Interviewer: The target is a coil-containing protein from Pontosvirinae, possibly just one domain of it.

Its sequence: MFPNKHNAVFAKKMCMMSVYQLECEVRVCERQLKLPFLRKDTYDWGPGVGKYHYSHKTRMALVKCIPMWAERILLIEDYLPMAKLMED

The starting minibinder, 88 residues long: MDYQRIVDAINEVLGLSDEEFNEANVARFSDEKLVETGEAIIRNFEGSSGLPEAGLEMKMRNFRSKSRARKVRILVRVFRFLKRELAR

Here is the predicted structure of the unmutated complex.
Amino acid sequence: MFPNKHNAVFAKKMCMMSVYQLECEVRVCERQLKLPFLRKDTYDWGPGVGKYHYSHKTRMALVKCIPMWAERILLIEDYLPMAKLMED
Amino acid sequence: MDYQRIVDAINEVLGLSDEEFNEANVARFSDEKLVETGEAIIRNFEGSSGLPEAGLEMKMRNFRSKSRARKVRILVRVFRFLKRELAR
């Protein structure tokens, strides 16, 4: 389902991230999960990137990434309570 | 994250029963024992697999640098959190 190397790399990065960084990453993942379902012809990818055509091909590529972003959230949310307690 | 494994690691270092696990009793341990306990918790964060990586080393160093009172409070709160989660 997921490429094991992507999840393994993120898991190692997660151990080096602060609680603040992890909370920010959850927000990034949540935004990524919404992208495939946006109802528009173009999407503004933000400063320095700009608007691009939101083609069917682009949407399908984003759909294929849904499992990765969803698992990333689960990994963070499993770790975050302990990280918060230890950083207290 | 394997909460039972973390509880077992804490118990291996401190040897307190659930009823004995409170601030008064935990505070009676040496700073060395408090640090050892905190490090045992951190080593069981998912993604570490028992290997001391730079991120885990940073987290262990940060725990060691905390005041004694803060170490005691954190350990008691962590233990109580784990017992609550395992009771679900």
């Amino acid at each position: 389902m997921f490429p094991n190397k992507h999840n393994a790399v993120f898991a190692k990065k997660m151990c080096m991230m602060s609680v603040y960084q992890l909370e920010c990453e959850v927000r990034v993942c949540e935004r990524q999960l919404k992208l495939p379902f946006l109802r528009k012809d173009t999407y503004d990818w933000g400063p320095g990137v700009g608007k691009y055509h939101y083609s069917h091909k682009t949407r399908m590529a984003l759909v294929k990434c849904i499992p990765m972003w969803a698992e990333r959230i689960l990994l963070i949310e499993d770790y975050l309570p302990m990280a918060k307690l230890m950083e207290d | 994250m394997d909460y039972q494994r973390i509880v077992d690691a804490i118990n291996e270092v401190l040897g307190l029963s659930d009823e004995e696990f409170n601030e008064a009793n935990v505070a009676r341990f040496s700073d060395e024992k408090l640090v050892e306990t905190g490090e045992a918790i951190i080593r069981n964060f998912e993604g570490s697999s028992g290997l001391p990586e730079a991120g885990l080393e940073m987290k262990m160093r940060n725990f060691r640098s905390k005041s004694r009172a803060r170490k005691v409070r954190i350990l008691v709160r962590v233990f109580r959190f784990l017992k609550r989660e395992l009771a679900r």

Where is the site?

Designer: Mainly on the target's last helix, where Y79, P81, M82, L85 and M86 form a largely hydrophobic surface between acidic D78 and D88. It extends to target C15 on another helix. Every structure and change in binding described here is computed, and none is measured.

Interviewer: Binder F45, in helix 3, rests against target Y79 and M82. Tell me plainly whether F45L helps or harms binding.

Designer: Neither, really, in the prediction, so the start remains the baseline. Leucine keeps both contacts, suggesting that this packing needs no aromatic ring.

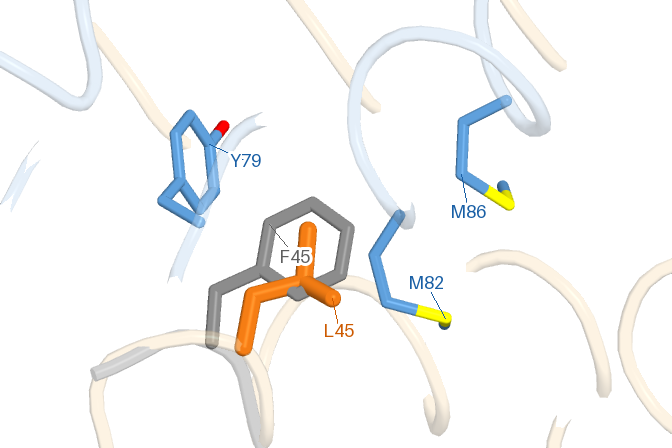
F45L beside target Y79, M82 and M86, with the old side chain gray, the new one orange and target residues blue. Each close-up shows one of several predicted models, with close polar atoms joined by dashes; a bond that most other predictions lack is treated as absent in the text.

Interviewer: In binder helix 4, M58 grazes target M16 and F63 lies against target M86, while L82 in helix 5 brushes target M82. How would you characterise the impact of M58W+F63N+L82P on the bound state?

Designer: It is predicted to be greatly destabilised, with no reliable binding arrangement. Proline may break the helix and asparagine gives up hydrophobic surface, but the effects can't be separated.

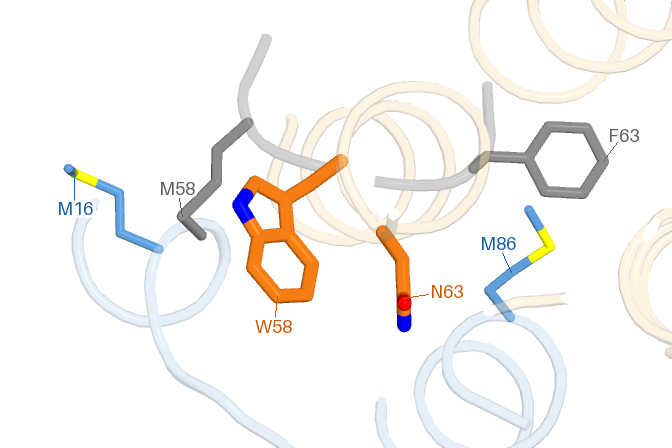
M58W+F63N overlaid on the baseline's pose, near target M16 and M86.

Interviewer: Binder V78, in helix 5, nestles against target M82 and L85. Does V78E show enhanced affinity over the baseline?

Designer: No, predicted affinity is sharply diminished, and the binder's placement becomes uncertain. Burying a charge among these hydrophobic side chains is probably too costly.

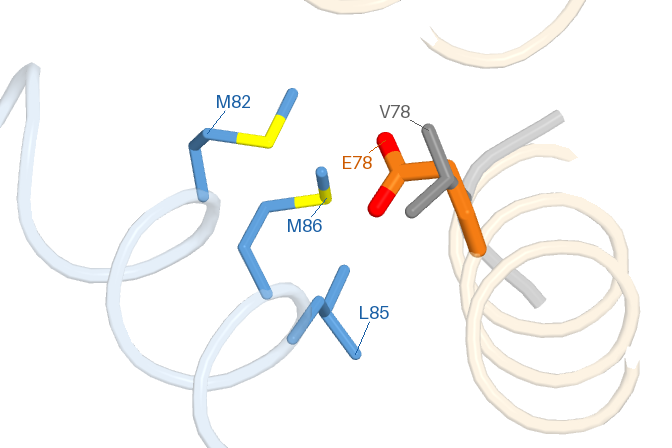
V78E with target M82, L85 and M86.

Interviewer: Binder F45 touches target Y79 and M82, L56 in helix 4 touches target C15, and R70 in helix 5 hardly reaches target D88. What happens to binding with F45H+L56M+R70N?

Designer: It is predicted to improve, and this variant becomes the baseline. H45 keeps the packing and hydrogen-bonds to the backbone of target Y79, a residue that binder E46 now also packs against and hydrogen-bonds to. N70 hydrogen-bonds to target D88, while M56 makes no lasting contact. The new polar interactions plausibly outweigh the packing lost here and at binder M1, though this variant alone can't apportion credit.

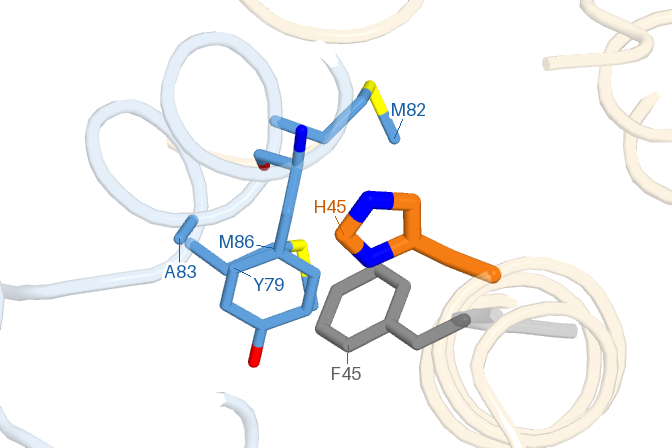
F45H with target Y79, M82, A83 and M86.

Interviewer: Binder H45 hydrogen-bonds to the target's backbone at Y79, K59 in helix 4 does so at C15, and R77 in helix 5 at L85 and E87. If built, would H45M+K59M+R77V beat the baseline?

Designer: Probably not; it is predicted to fall far short, with no convincing complex. None of the new side chains can donate those hydrogen bonds, which may explain it.

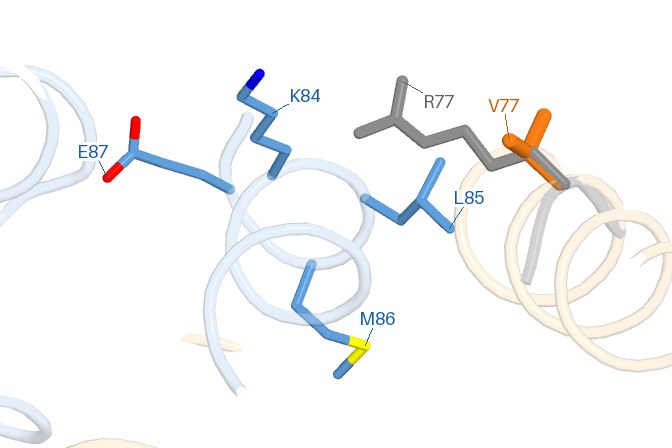
R77V overlaid on the baseline's pose, near target L85, M86 and E87.

Interviewer: Binder H45 also packs against target Y79 and M82. Is binding preserved, improved or reduced following the reversal H45F?

Designer: Reduced, in the prediction. Phenylalanine keeps the packing, but the backbone hydrogen bond disappears, as do binder E46's contacts with target Y79. This isolates a benefit of histidine, whose polar ring seems to support the interactions around that tyrosine.

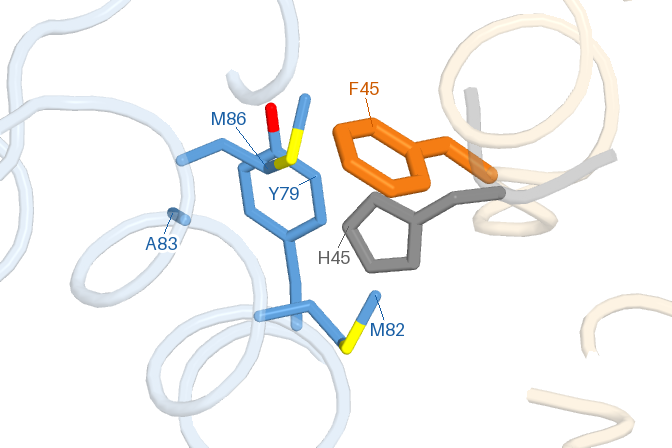
H45F with target Y79, M82, A83 and M86.

Interviewer: Binder I41, in helix 3, leans on target M86. Does I41K help or harm?

Designer: It harms predicted binding. Lysine reaches target M82 as well as M86, but binder H45 and R77 lose their backbone hydrogen bonds to target Y79 and L85, respectively. A charge probably sits poorly beside the methionines, despite the added contact.

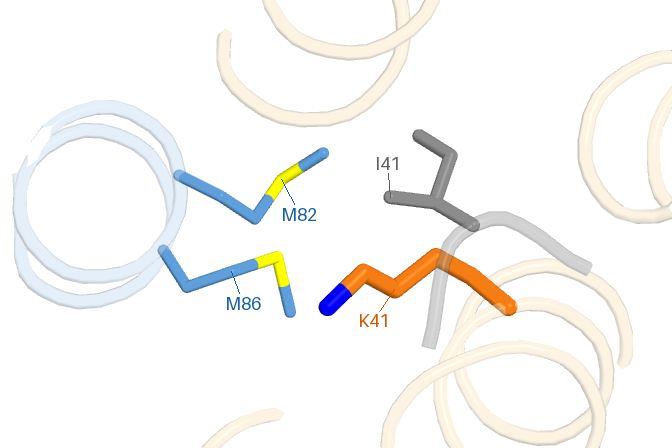
I41K with target M82 and M86.

Interviewer: Binder I6, in helix 1, touches target M82, while K59 and R77 hold the target's backbone at C15, L85 and E87. How does I6F+K59I+R77I affect the bound state?

Designer: The modelled state is severely destabilised, leaving no trustworthy contacts. Replacing K59 and R77 again accompanies a large loss, which suggests their hydrogen bonds matter, although crowding by F6 could contribute.

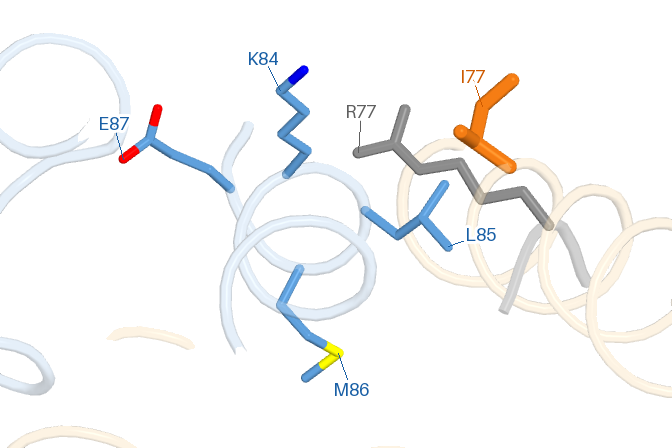
R77I overlaid on the baseline's pose, near target L85, M86 and E87.

Interviewer: Binder Y3, in helix 1, skims target D78, P81 and M82. Loop residue L51 meets target C15 and M16, and N70 hydrogen-bonds to target D88. Does Y3F+L51F+N70S enhance affinity?

Designer: No, computed affinity is diminished. F3 only grazes target M82, F51 shifts to target M14, C15 and Y79, and S70 scarcely reaches target D88. Binder H45 also loses its backbone bond. Lost hydrogen bonds or the altered loop packing could be responsible.

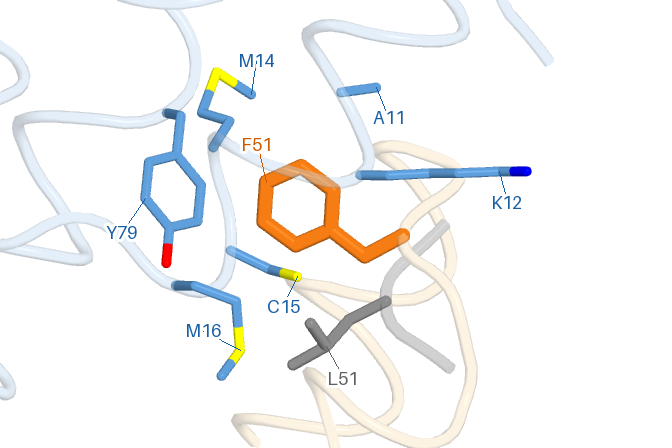
L51F with target M14, C15, M16 and Y79.

Interviewer: Back to binder I41, against target M86. What happens to binding with I41V?

Designer: It is expected to stay level, so the baseline keeps isoleucine. Valine still touches target M86, and a smaller branched hydrophobic residue apparently suffices.

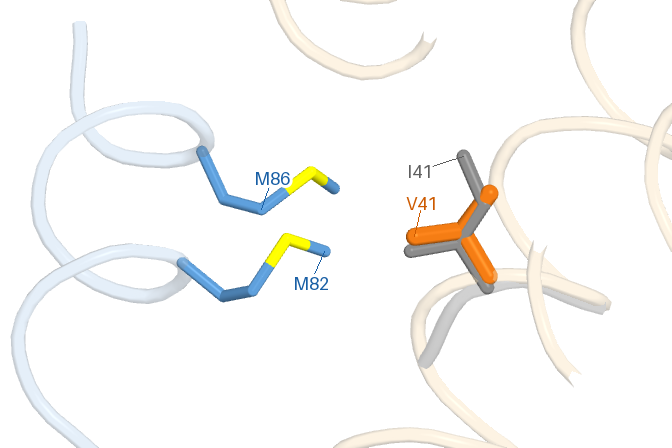
I41V with target M82 and M86.

Interviewer: In this baseline, binder L82 packs against target M82. Would L82K bind better?

Designer: Probably not; the prediction puts it far behind, without a dependable docking position. Lysine likely brings charge into a spot that needs to stay nonpolar.

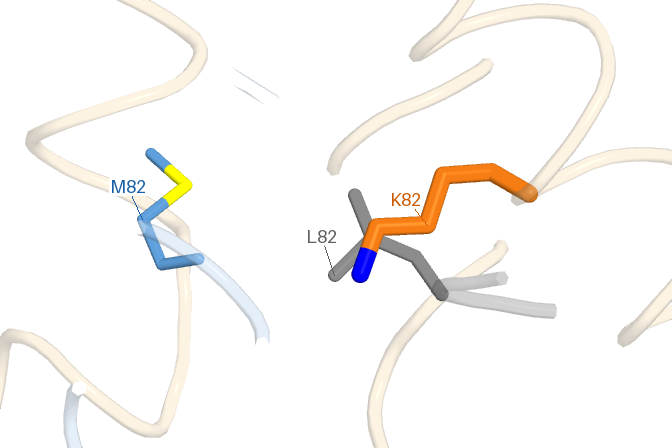
L82K with target M82.

Interviewer: Binder K66, in a loop, makes only glancing contact with target M86 and D88. Is binding preserved, improved or reduced following K66L?

Designer: Predicted binding is greatly reduced, and no clear bound arrangement emerges. Such faint contacts don't explain that. Lysine might complement the target's acidic end or help the loop keep its shape.

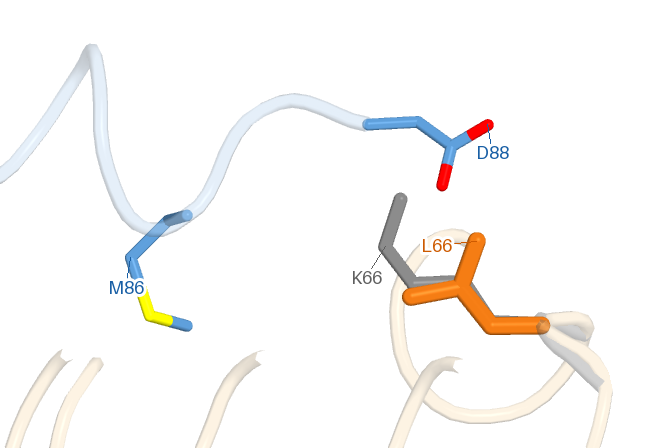
K66L overlaid on the baseline's pose, near target M86 and D88.

Interviewer: Binder G50, in a loop, brushes target K12. In helix 5, R73 forms a salt bridge with target D88, and F81 covers target P81, M82 and L85. Does G50A+R73E+F81A help or harm?

Designer: It harms predicted binding badly, and the binder can't be placed reliably. Glutamate may repel target D88, A81 lacks the ring's broad surface, and A50 could strain the loop. Their shares are unknown.

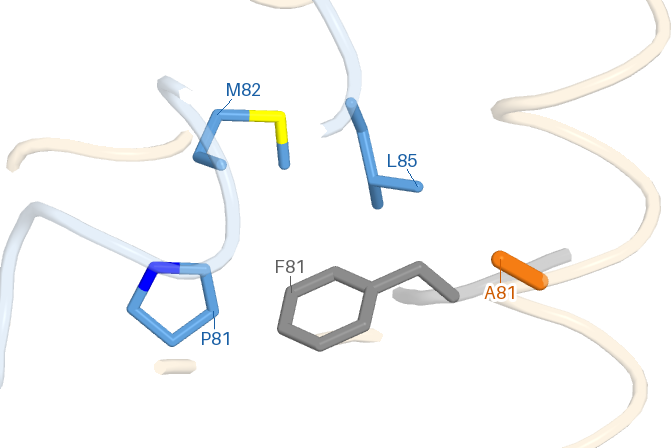
F81A with target P81, M82 and L85.

Interviewer: With binder L82 sitting against target M82, how would you characterise the impact of L82Y?

Designer: The bound state is strongly destabilised in the prediction, and its geometry is uncertain. Since lysine also fares poorly, the position seems to need leucine's moderate size and nonpolar character.

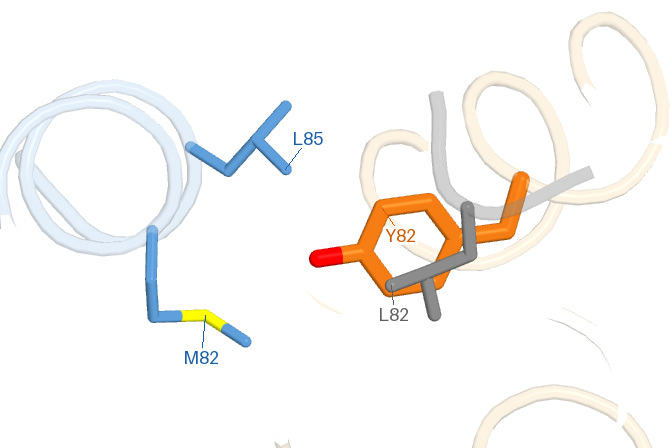
L82Y with target M82 and L85.

Interviewer: Binder I41 and F63 both touch target M86, while H45 lies against target Y79 and M82. Does I41R+H45Y+F63W show enhanced affinity?

Designer: No, modelled affinity is diminished. The replacements keep that packing, and R41 adds target M82. However, Y45 lacks histidine's backbone bond, and binder I42 and L82 lose touch with target M86 and M82, respectively. The larger side chains may be pushing their neighbours off the target.

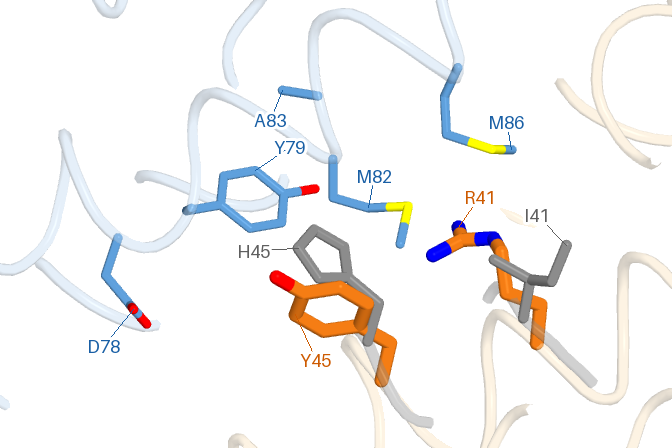
I41R+H45Y with target Y79, M82 and M86.

Interviewer: Binder S49, in helix 3, only just reaches target A11, C15 and Y79. What happens to binding with S49R?

Designer: It is predicted to improve, so S49R joins the baseline. Arginine lies along target C15 and Y79 and forms a salt bridge with target D78. Its length probably lets it pack while delivering a complementary charge. Binder H45 and R77 lose backbone bonds to target Y79 and E87, respectively, so those bonds appear dispensable here.

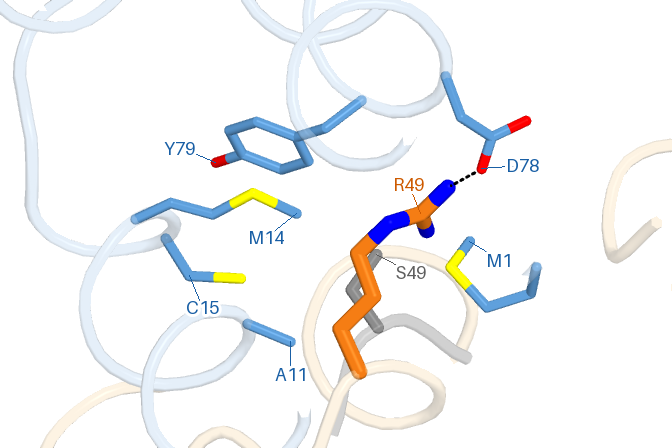
S49R with target A11, C15, D78 and Y79.

Interviewer: Binder I6 touches target M82, I41 touches target M86, and R49 now engages target C15, D78 and Y79. Would I6S+I41V+R49T beat the baseline?

Designer: Probably not; it is expected to fall far short, with no credible bound structure. I41V alone is neutral on the earlier baseline, so suspicion falls on the others: serine offers little hydrophobic surface, and threonine cannot make the salt bridge.

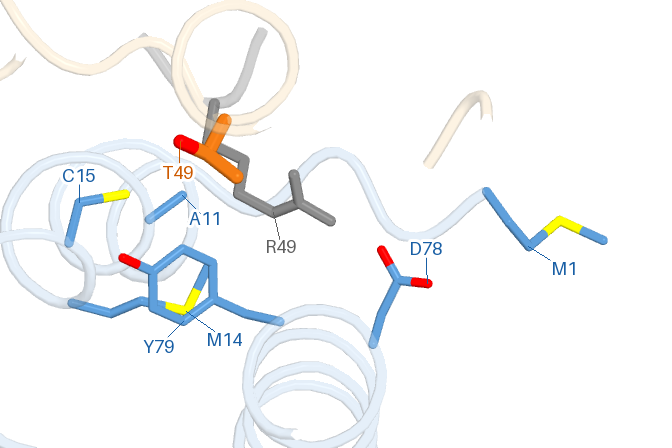
R49T with target A11, C15, D78 and Y79.

Interviewer: Which design ranks best overall?

Designer: The one carrying F45H+S49R+L56M+R70N. It is predicted to bind far better than the start, and its interface is modelled with confidence.

Its sequence: MDYQRIVDAINEVLGLSDEEFNEANVARFSDEKLVETGEAIIRNHEGSRGLPEAGMEMKMRNFRSKSRANKVRILVRVFRFLKRELAR

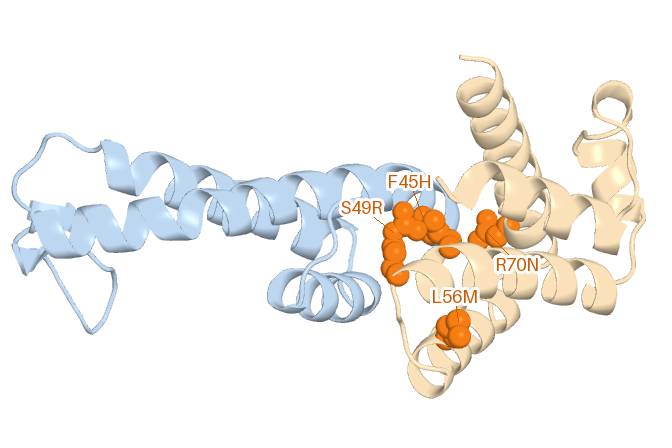
The whole final complex, with the target pale blue, the binder pale orange and the side chains of F45H+S49R+L56M+R70N as orange spheres.

Interviewer: What does this target want from a binder?

Designer: The predictions favor a snug hydrophobic centre over target M82, L85 and M86, supplied by binder I6, I41, I42, F63, I74, V78, F81 and L82. Single mutations make the case most directly for valine at 78, leucine at 82, and isoleucine or valine at 41.

Around that centre, they favor polar side chains: histidine at binder position 45, working with E46 beside target Y79, and arginine at 49, reaching target D78. They also favor keeping binder K66. Binder K59 and R77, which hydrogen-bond to the target's backbone, look valuable too, though that evidence comes from combined mutations.

The things to avoid, by these predictions, are charge at binder positions 41, 78 and 82, a bulky polar ring at 82, and hydrophobic replacements for the basic residues at the rim.